Redesigning a minibinder strand face against a C2-domain protein

The most distinctive residue of this site is a phenylalanine on a target helix, its aromatic ring exposed to the binder and flanked by lysines. The target is Double C2-like domain-containing protein beta, a calcium-sensing protein linked to vesicle release. Both the structures and the effects described here are computed, not measured: they are likely, but no experiment has verified them.

Target sequence: MVNKTEDKSLEERGRIMISLKYNTQKSCLVVGIIRCAHLAAMDANGFSDPYVKTYLKPDENKKSKHKTAVKKKTLNPEFNEEFCYDIKYADLTKKTLEVTVWDYDIGKSNDFIGGVSLGINANGERLKHWFDCLKNKDKKIERWHTLTNELPGSLND

The binder is a 92-residue minibinder that lays one face of a β-sheet, with its neighboring loops, against the target's helices and an adjoining loop.

Starting binder sequence: EDGEKMIYTEENKEEFKEVLKRIAKRKLKNYSLTDIEIEILAVSFNPVYFPEYGGEYAKVSIAVMKDGDKTFYLFVMIRESGRIKIEIDEEQ

Predicted starting complex, target first:
Amino acid sequence: MVNKTEDKSLEERGRIMISLKYNTQKSCLVVGIIRCAHLAAMDANGFSDPYVKTYLKPDENKKSKHKTAVKKKTLNPEFNEEFCYDIKYADLTKKTLEVTVWDYDIGKSNDFIGGVSLGINANGERLKHWFDCLKNKDKKIERWHTLTNELPGSLND
Amino acid sequence: EDGEKMIYTEENKEEFKEVLKRIAKRKLKNYSLTDIEIEILAVSFNPVYFPEYGGEYAKVSIAVMKDGDKTFYLFVMIRESGRIKIEIDEEQ
Repeated sequence: MVNKTEDKSLEERGRIMISLKYNTQKSCLVVGIIRCAHLAAMDANGFSDPYVKTYLKPDENKKSKHKTAVKKKTLNPEFNEEFCYDIKYADLTKKTLEVTVWDYDIGKSNDFIGGVSLGINANGERLKHWFDCLKNKDKKIERWHTLTNELPGSLND
Repeated sequence: EDGEKMIYTEENKEEFKEVLKRIAKRKLKNYSLTDIEIEILAVSFNPVYFPEYGGEYAKVSIAVMKDGDKTFYLFVMIRESGRIKIEIDEEQ
């Protein structure tokens, strides 16, 4: 039940390995963007130049933005990057981590490849990973997540 | 389990807090808790699968409990039957 798609229009766009750890000494959420697998190709040539953005929402004026380096010509990028969000533990419980994967293109708008959101209001592994992170402080927990075509926070006005 | 049954709703929020207090007092009897205040920080909309609890689905909640200068976090699993399990972590 919790793993079912609620909307037939949602499409799988690949997978992403994300790590989460709440560091109690530094009072920060450590988000690891490890790698993606089987990203949807955004053009007929079958490759993308992917990079990943993260936000910890709600935030103020997109100040929680982090992004990875761009990886060239791959549908299976390996990033191995970590980002820290300075935040008190109690405030973290109410946040949502938005993770989106984009295709970089010089001279054009970057294309959205896929996204996933982790938080208390998610379902399936997206909820379980978040809850496990909060319950197991100072432990790094890595999980795969399915990327979908749903664009967080802004769906075609 | 922890011997309490209840499904959280906005209408029964205060009763839910009282259930959490009862469970916490039983689990933390050595702490001499006397003036407990509970705030519900978050409640999931969806249940999640817990293989570690016999393969059941549960909604989850996170609450903070304060008694004087002591602070605890309650990690609450609420099964579809209404049976409640709590894990408690003391803030140091």

The exposed ring is the target's Phe131. In the starting model it was covered by the binder's Phe50, Val60, Ile62, Phe75 and Met77. Around it lay a greasy patch made by the target's Ala90, Thr93, Leu127 and Leu134, which the binder met with Leu41, Val48 and Ile62, among others. Charge framed the patch: the binder's Glu52 paired with the target's Lys128, Glu87 with Lys135, and Asp89 with Lys137. At the loop end, the side chain of the binder's Asn46 hydrogen-bonded to the backbone of the target's Ala122.

The first variant carried Ser44→Glu + Phe75→Gln + Glu87→Met. Ser44, in a binder loop, had touched the target's Ile120 and Leu127. Phe75, on strand 4, had lain against Tyr89, Phe131, Leu134 and Lys135, and Glu87, on strand 5, had formed a salt bridge with Lys135. Predicted affinity decreased sharply, so the starting design remained the current lead. The model could not place the variant reliably, which leaves no new contacts to read. A likely contributor is the loss of both an aromatic side chain and a negative charge beside Lys135, though the three mutations cannot be separated.

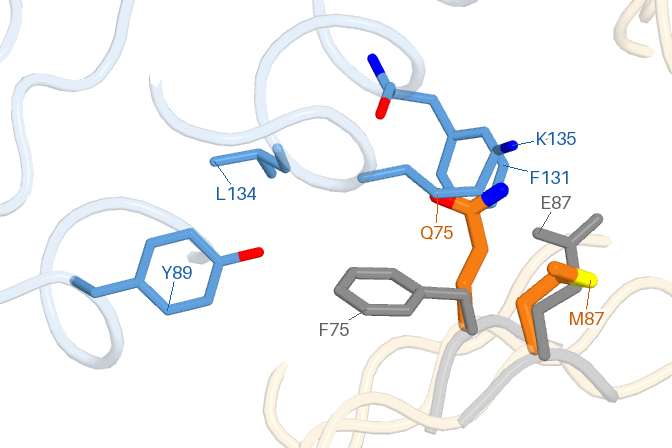
Close-up of Phe75→Gln and Glu87→Met laid onto the earlier design's pose, with the old side chains gray, the new ones orange, and the target's Tyr89, Phe131, Leu134 and Lys135 blue. Only one of the repeated predictions is pictured each time, with dashes for its possible hydrogen bonds; the text goes by what most predictions agree on, which may be fewer bonds.

The next variant combined Phe45→Lys + Phe75→His + Lys85→Arg. The binder's Phe45 had touched the target's Asn121 from a loop, Phe75 had the contacts just described, and Lys85, on strand 5, had no steady contact with the target. This variant was predicted to bind more tightly, by a plain margin, and became the current lead. Lys45 still rested on Asn121. His75 kept its contacts with Tyr89, Phe131 and Lys135, gave up Leu134, and gained a hydrogen bond to Tyr89; Arg85 remained without a steady partner. Histidine may suit position 75 because it is both aromatic and polar, but the gain belongs to the trio and cannot be assigned to one mutation.

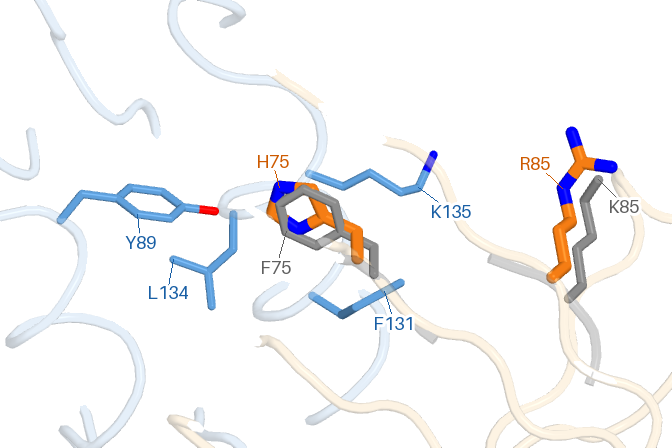
Close-up of Phe75→His and Lys85→Arg, with the target's Tyr89, Phe131, Leu134 and Lys135.

Lys25→Arg was then tried alone. Lys25 sits on the binder's first helix and had no steady contact with the target. Predicted affinity was essentially unchanged, and the mutation was not carried forward. Arg25 found no steady contact either, and the swap preserves the positive charge, so a flat result is unsurprising.

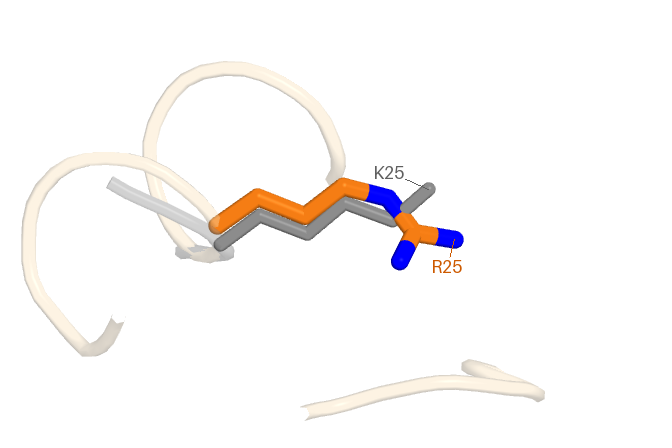
Close-up of Lys25→Arg, where no target residue is close enough to be drawn.

Three strand positions changed together in Val43→Ser + Ile62→His + His75→Leu. The binder's Val43 had only grazed the target's Ile120 and Asn121. Ile62 had been buried against Thr93, Phe131 and Leu134, while His75 had contacted Tyr89, Phe131 and Lys135 and hydrogen-bonded to Tyr89. The variant was predicted to bind far more weakly, and the current lead stood. Ser43 still grazed Ile120, and His62 touched the same three residues as the isoleucine had. Leu75 kept Phe131 and Lys135 but lost Tyr89 altogether, and the binder's Ser44 moved off Ile120 onto Phe131. One plausible reason is that a polar ring at position 62 fits poorly among greasy neighbors, but the loss at position 75 could matter as much.

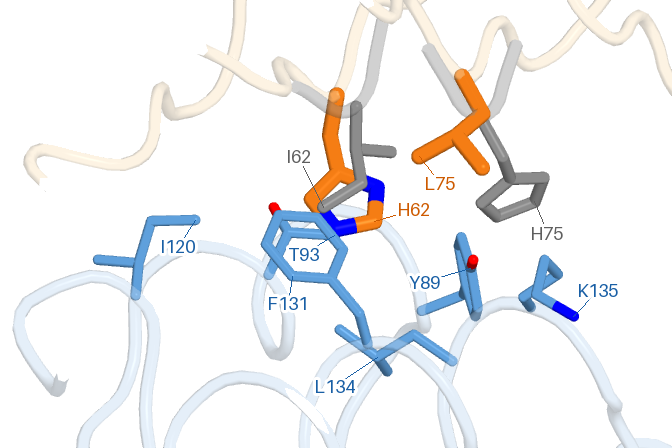
Close-up of Ile62→His and His75→Leu, with the target's Tyr89, Thr93, Ile120, Phe131, Leu134 and Lys135.

Phe50→Leu tested a residue on the binder's strand 2 that had lain against the target's Lys128 and Phe131. The model predicted no meaningful change, and Phe50 was retained in the current lead. Leu50 lost Phe131 and only brushed Lys128. Elsewhere, the binder's Val60 picked up a contact with Leu127, and the side chain of Asn46 gained a hydrogen bond to the backbone of Asn121, while Glu87 no longer lay against Lys135. These small gains may have offset the smaller side chain's lost contact.

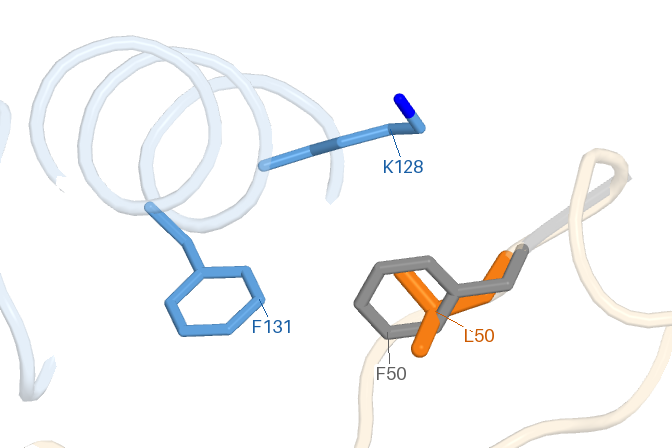
Close-up of Phe50→Leu, with the target's Lys128 and Phe131.

Val48→Tyr came next. The binder's Val48, also on strand 2, had touched the target's Leu127 and Lys128. The mutation was predicted to destabilize the complex, a plain loss, and was dropped. Tyr48 left Leu127 for Gly124 and Glu125, hydrogen-bonding to Glu125 and keeping Lys128. Asn46 and the backbone of Lys45 each gained a hydrogen bond to Asn121, but the binder's Phe50 and Met77 both lost contact with Phe131. The larger side chain probably cost more in greasy contact than its new polar contacts returned.

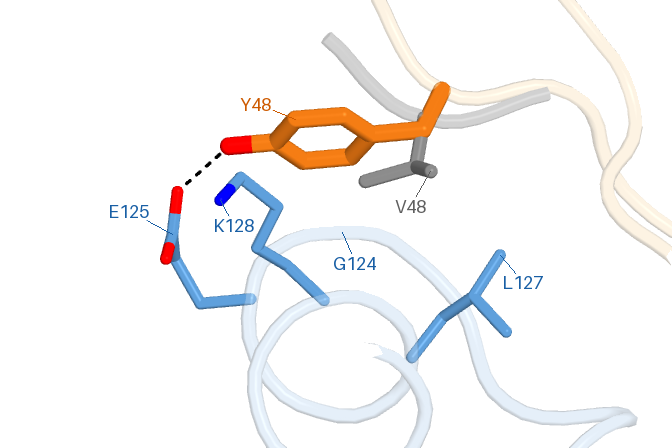
Close-up of Val48→Tyr, with the target's Gly124, Glu125, Leu127 and Lys128.

The same position was tested with a smaller polar residue, Val48→Asn, again replacing contacts with the target's Leu127 and Lys128. Here the predicted loss was large, and valine stayed in the current lead. Asn48 held on to Leu127 and made a hydrogen bond to the backbone of Gly124, but it lost Lys128, and the binder's Ser44 came away from Leu127. A polar amide is likely a poor replacement for a greasy side chain next to a leucine, even when it finds a hydrogen bond.

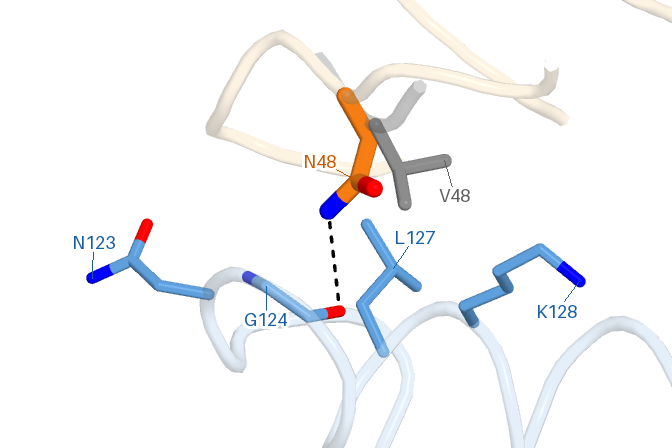
Close-up of Val48→Asn, with the target's Asn123, Gly124, Leu127 and Lys128.

Val60→Glu put a charge on strand 3 of the binder, where valine had rested on the target's Phe131. Predicted affinity fell steeply, and the mutation was rejected. Glu60 still touched Phe131, but Phe50 did not, and the salt bridge between the binder's Glu52 and the target's Lys128 disappeared. The likely problem is a negative charge held against a nonpolar aromatic ring.

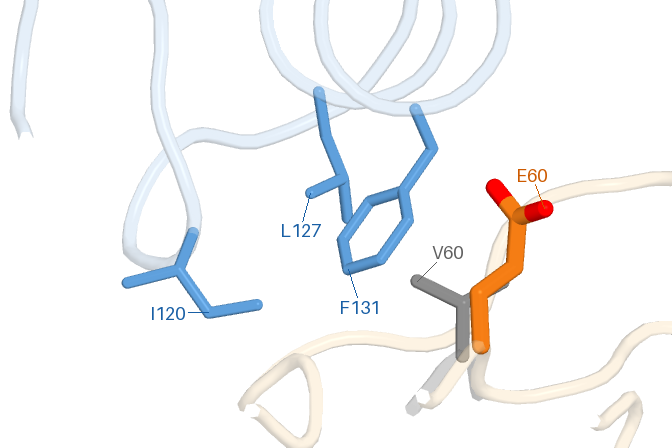
Close-up of Val60→Glu, with the target's Ile120, Leu127 and Phe131.

A further variant joined Leu41→Phe + Val60→Arg + Met77→Gln. The binder's Leu41, on strand 1, had touched the target's Ala90 and Thr93; Val60 and Met77 had both covered Phe131. The combination was predicted to bind much more weakly, leaving the current lead in place. No dependable arrangement emerged, so the new contacts are unknown. Putting a charged and a polar side chain where two greasy ones had covered Phe131 is a reasonable suspect, but the part played by Phe41 cannot be isolated.

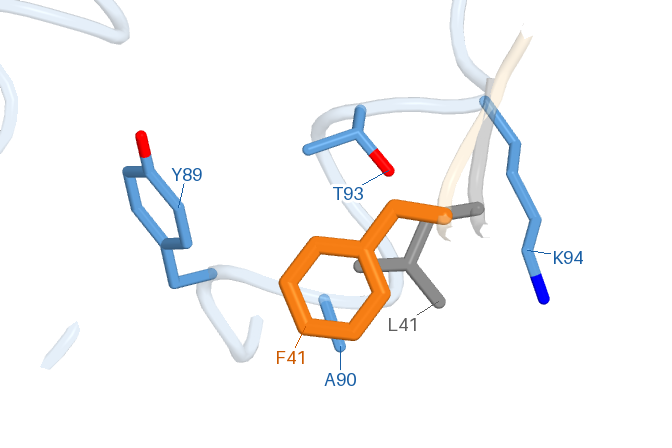
Close-up of Leu41→Phe, with the target's Tyr89, Ala90, Thr93 and Lys94.

Leu41 changed again in Leu41→Tyr + Ser44→Glu + Asn46→Gly. Leu41 had lain on the target's Ala90 and Thr93, and Ser44 on Ile120 and Leu127. Asn46 had hydrogen-bonded to the backbone of Ala122 and to Asn123. The model predicted a severe loss of affinity, and none of the three mutations was kept. Once more the pose was too uncertain to interpret. Glycine has no side chain with which to replace asparagine's hydrogen bonds, which may explain part of the loss, but not necessarily most of it.

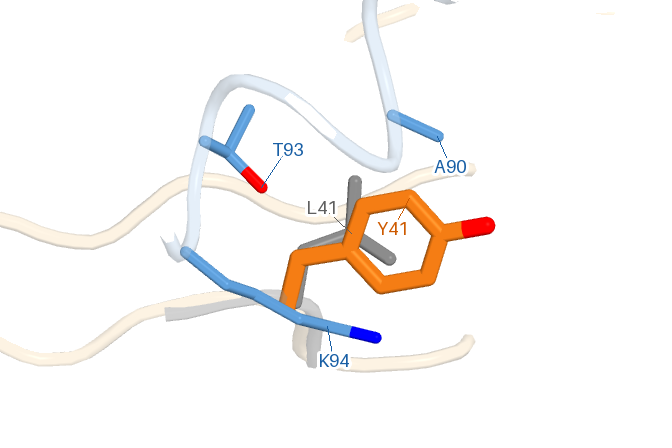
Close-up of Leu41→Tyr laid onto the earlier design's pose, with the target's Ala90, Thr93 and Lys94.

Tyr57→Phe removed a hydroxyl group from strand 3 of the binder, at a position with no steady contact with the target. The variant was predicted to stabilize the complex, a plain gain, and it became the current lead. Phe57 made no steady contact with the target either, so the interface contacts do not explain the improvement.

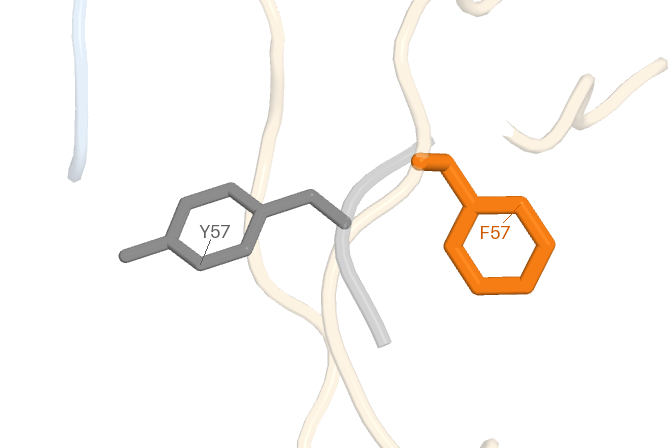
Close-up of Tyr57→Phe, where no target residue is close enough to be drawn.

With Phe57 in place, the next variant was Phe50→Tyr + Met77→Gln + Glu87→Phe. The binder's Phe50 had touched the target's Lys128 and Phe131, Met77 had covered Phe131, and Glu87 had both touched and paired with Lys135. Predicted affinity dropped heavily, and the current lead was unchanged. Tyr50 merely skimmed Phe131, Gln77 had no steady contact, and Phe87 still touched Lys135 but without a salt bridge. The binder also lost the Glu52 salt bridge to Lys128 and the Tyr53 hydrogen bond to Lys135. Weaker cover over Phe131 and fewer charge pairs together offer a likely account, with no single mutation to blame.

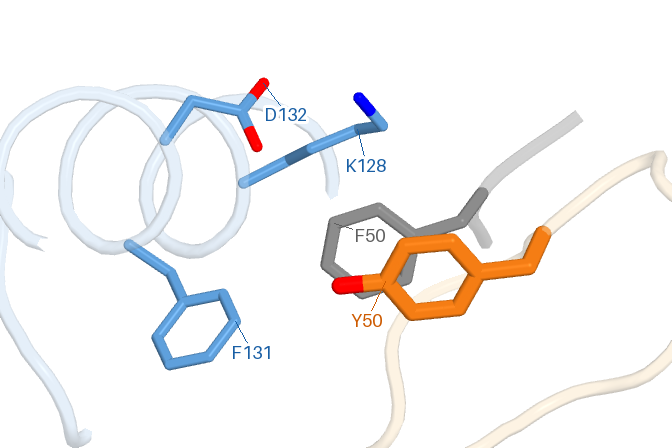
Close-up of Phe50→Tyr, with the target's Lys128, Phe131 and Asp132.

Attention returned to the loop with Ser44→His + Asn46→Asp + Pro47→Arg. Ser44 had touched the target's Ile120 and Leu127, and Pro47 had barely reached Leu127. The side chain of Asn46 had hydrogen-bonded to the backbone of Asn121 and Ala122 and also to Asn123. This variant was predicted to bind far less tightly, and the loop kept its earlier sequence. The modelled pose was not reliable enough to show what replaced those contacts. The changes in size and charge may have disturbed a closely fitted loop, but the trio does not reveal which one mattered.

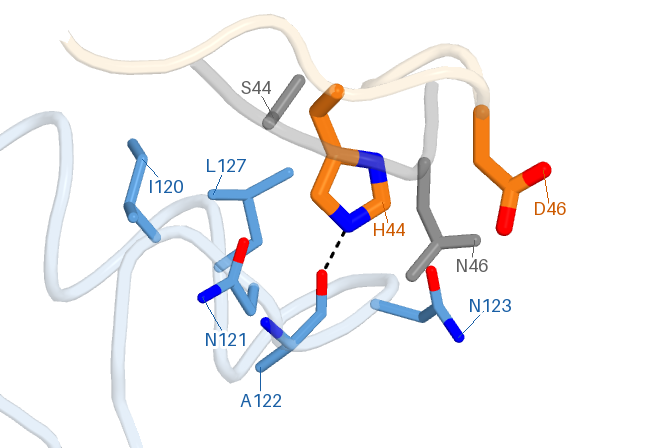
Close-up of Ser44→His and Asn46→Asp, with the target's Ile120, Asn121, Ala122, Asn123 and Leu127.

Lys45→Gln revisited a loop residue that had rested on the target's Asn121. Predicted affinity held level, and lysine stayed. Gln45 made only glancing contact with Ile120 and Asn121, which suggests that the positive charge at this position contributes little.

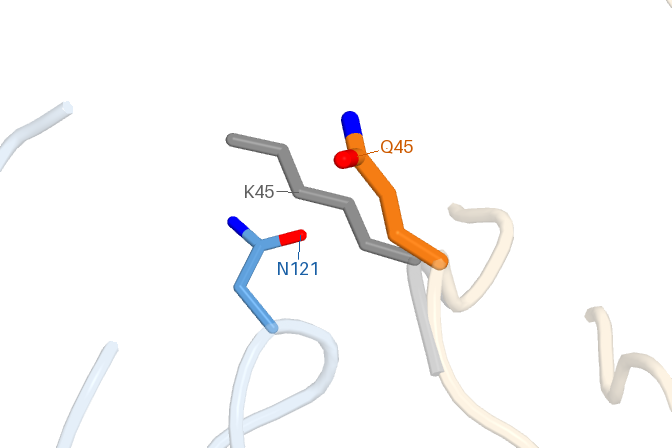
Close-up of Lys45→Gln, with the target's Asn121.

Glu52→Leu removed a negative charge from a binder loop. Glu52 had formed a salt bridge with the target's Lys128, although it also sat near the like-charged Asp132. The model predicted a large loss, and Glu52 was retained. Leu52 had no steady contact with the target, and the binder's Tyr53 lost its hydrogen bond to Lys135. Leucine cannot pair with a lysine's charge, so the missing salt bridge is the likeliest reason.

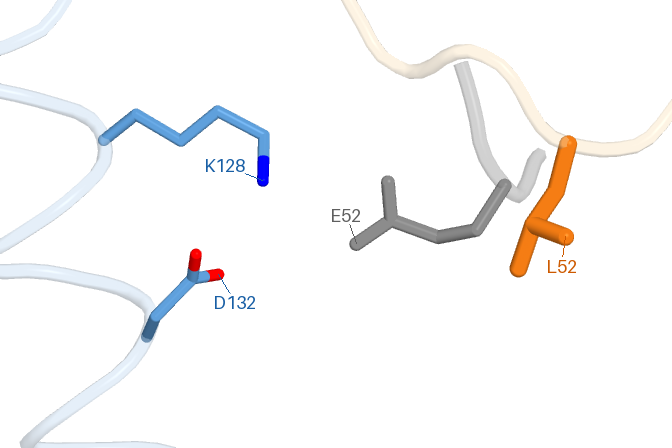
Close-up of Glu52→Leu, with the target's Lys128 and Asp132.

The best design overall is therefore the lead that carries Phe45→Lys + Phe75→His + Lys85→Arg + Tyr57→Phe, predicted to bind plainly more tightly than the starting design.

Best binder sequence: EDGEKMIYTEENKEEFKEVLKRIAKRKLKNYSLTDIEIEILAVSKNPVYFPEYGGEFAKVSIAVMKDGDKTFYLHVMIRESGRIRIEIDEEQ

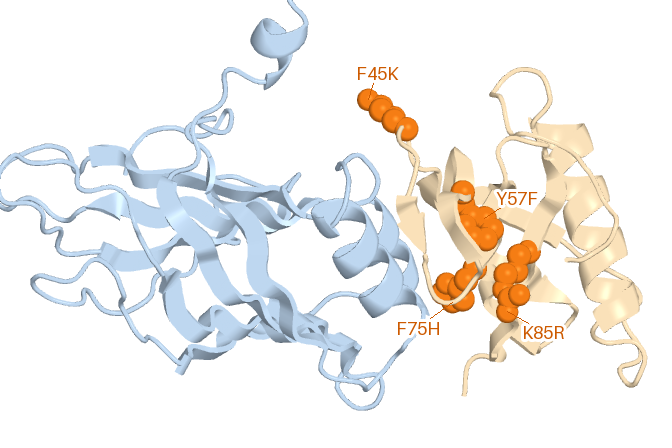
The whole complex, with the target pale blue, the binder pale orange, and the side chains that differ from the starting design shown as orange spheres.

What this target appears to want is a greasy strand face with charge at its edges. Over the target's Phe131 and Leu127, the predictions favor modest nonpolar side chains at binder positions 48 and 60: tyrosine and asparagine both lost at 48, and glutamate alone lost heavily at 60. Isoleucine at 62, methionine at 77 and leucine at 41 look worth keeping too, though their replacements failed only in combinations. Position 50 is more forgiving, since leucine matched phenylalanine there.

Around that face, the clearest charge requirement is a glutamate at 52 for the target's Lys128. Glu87 probably plays a similar role toward Lys135, but was changed only alongside other residues. Histidine is favored at 75, with the same reservation. In the loop, Ser44 and Asn46 are best left alone, because every variant that altered them lost badly, always with several mutations at once. Positions 25 and 45 tolerate similar-sized polar or charged side chains with little predicted effect. Phenylalanine at 57 is favored for reasons the contacts do not show, a reminder that residues away from the interface can still matter. Above all, the predictions advise against placing charged or polar groups over Phe131 and Leu127, and against giving up the acidic partner of Lys128.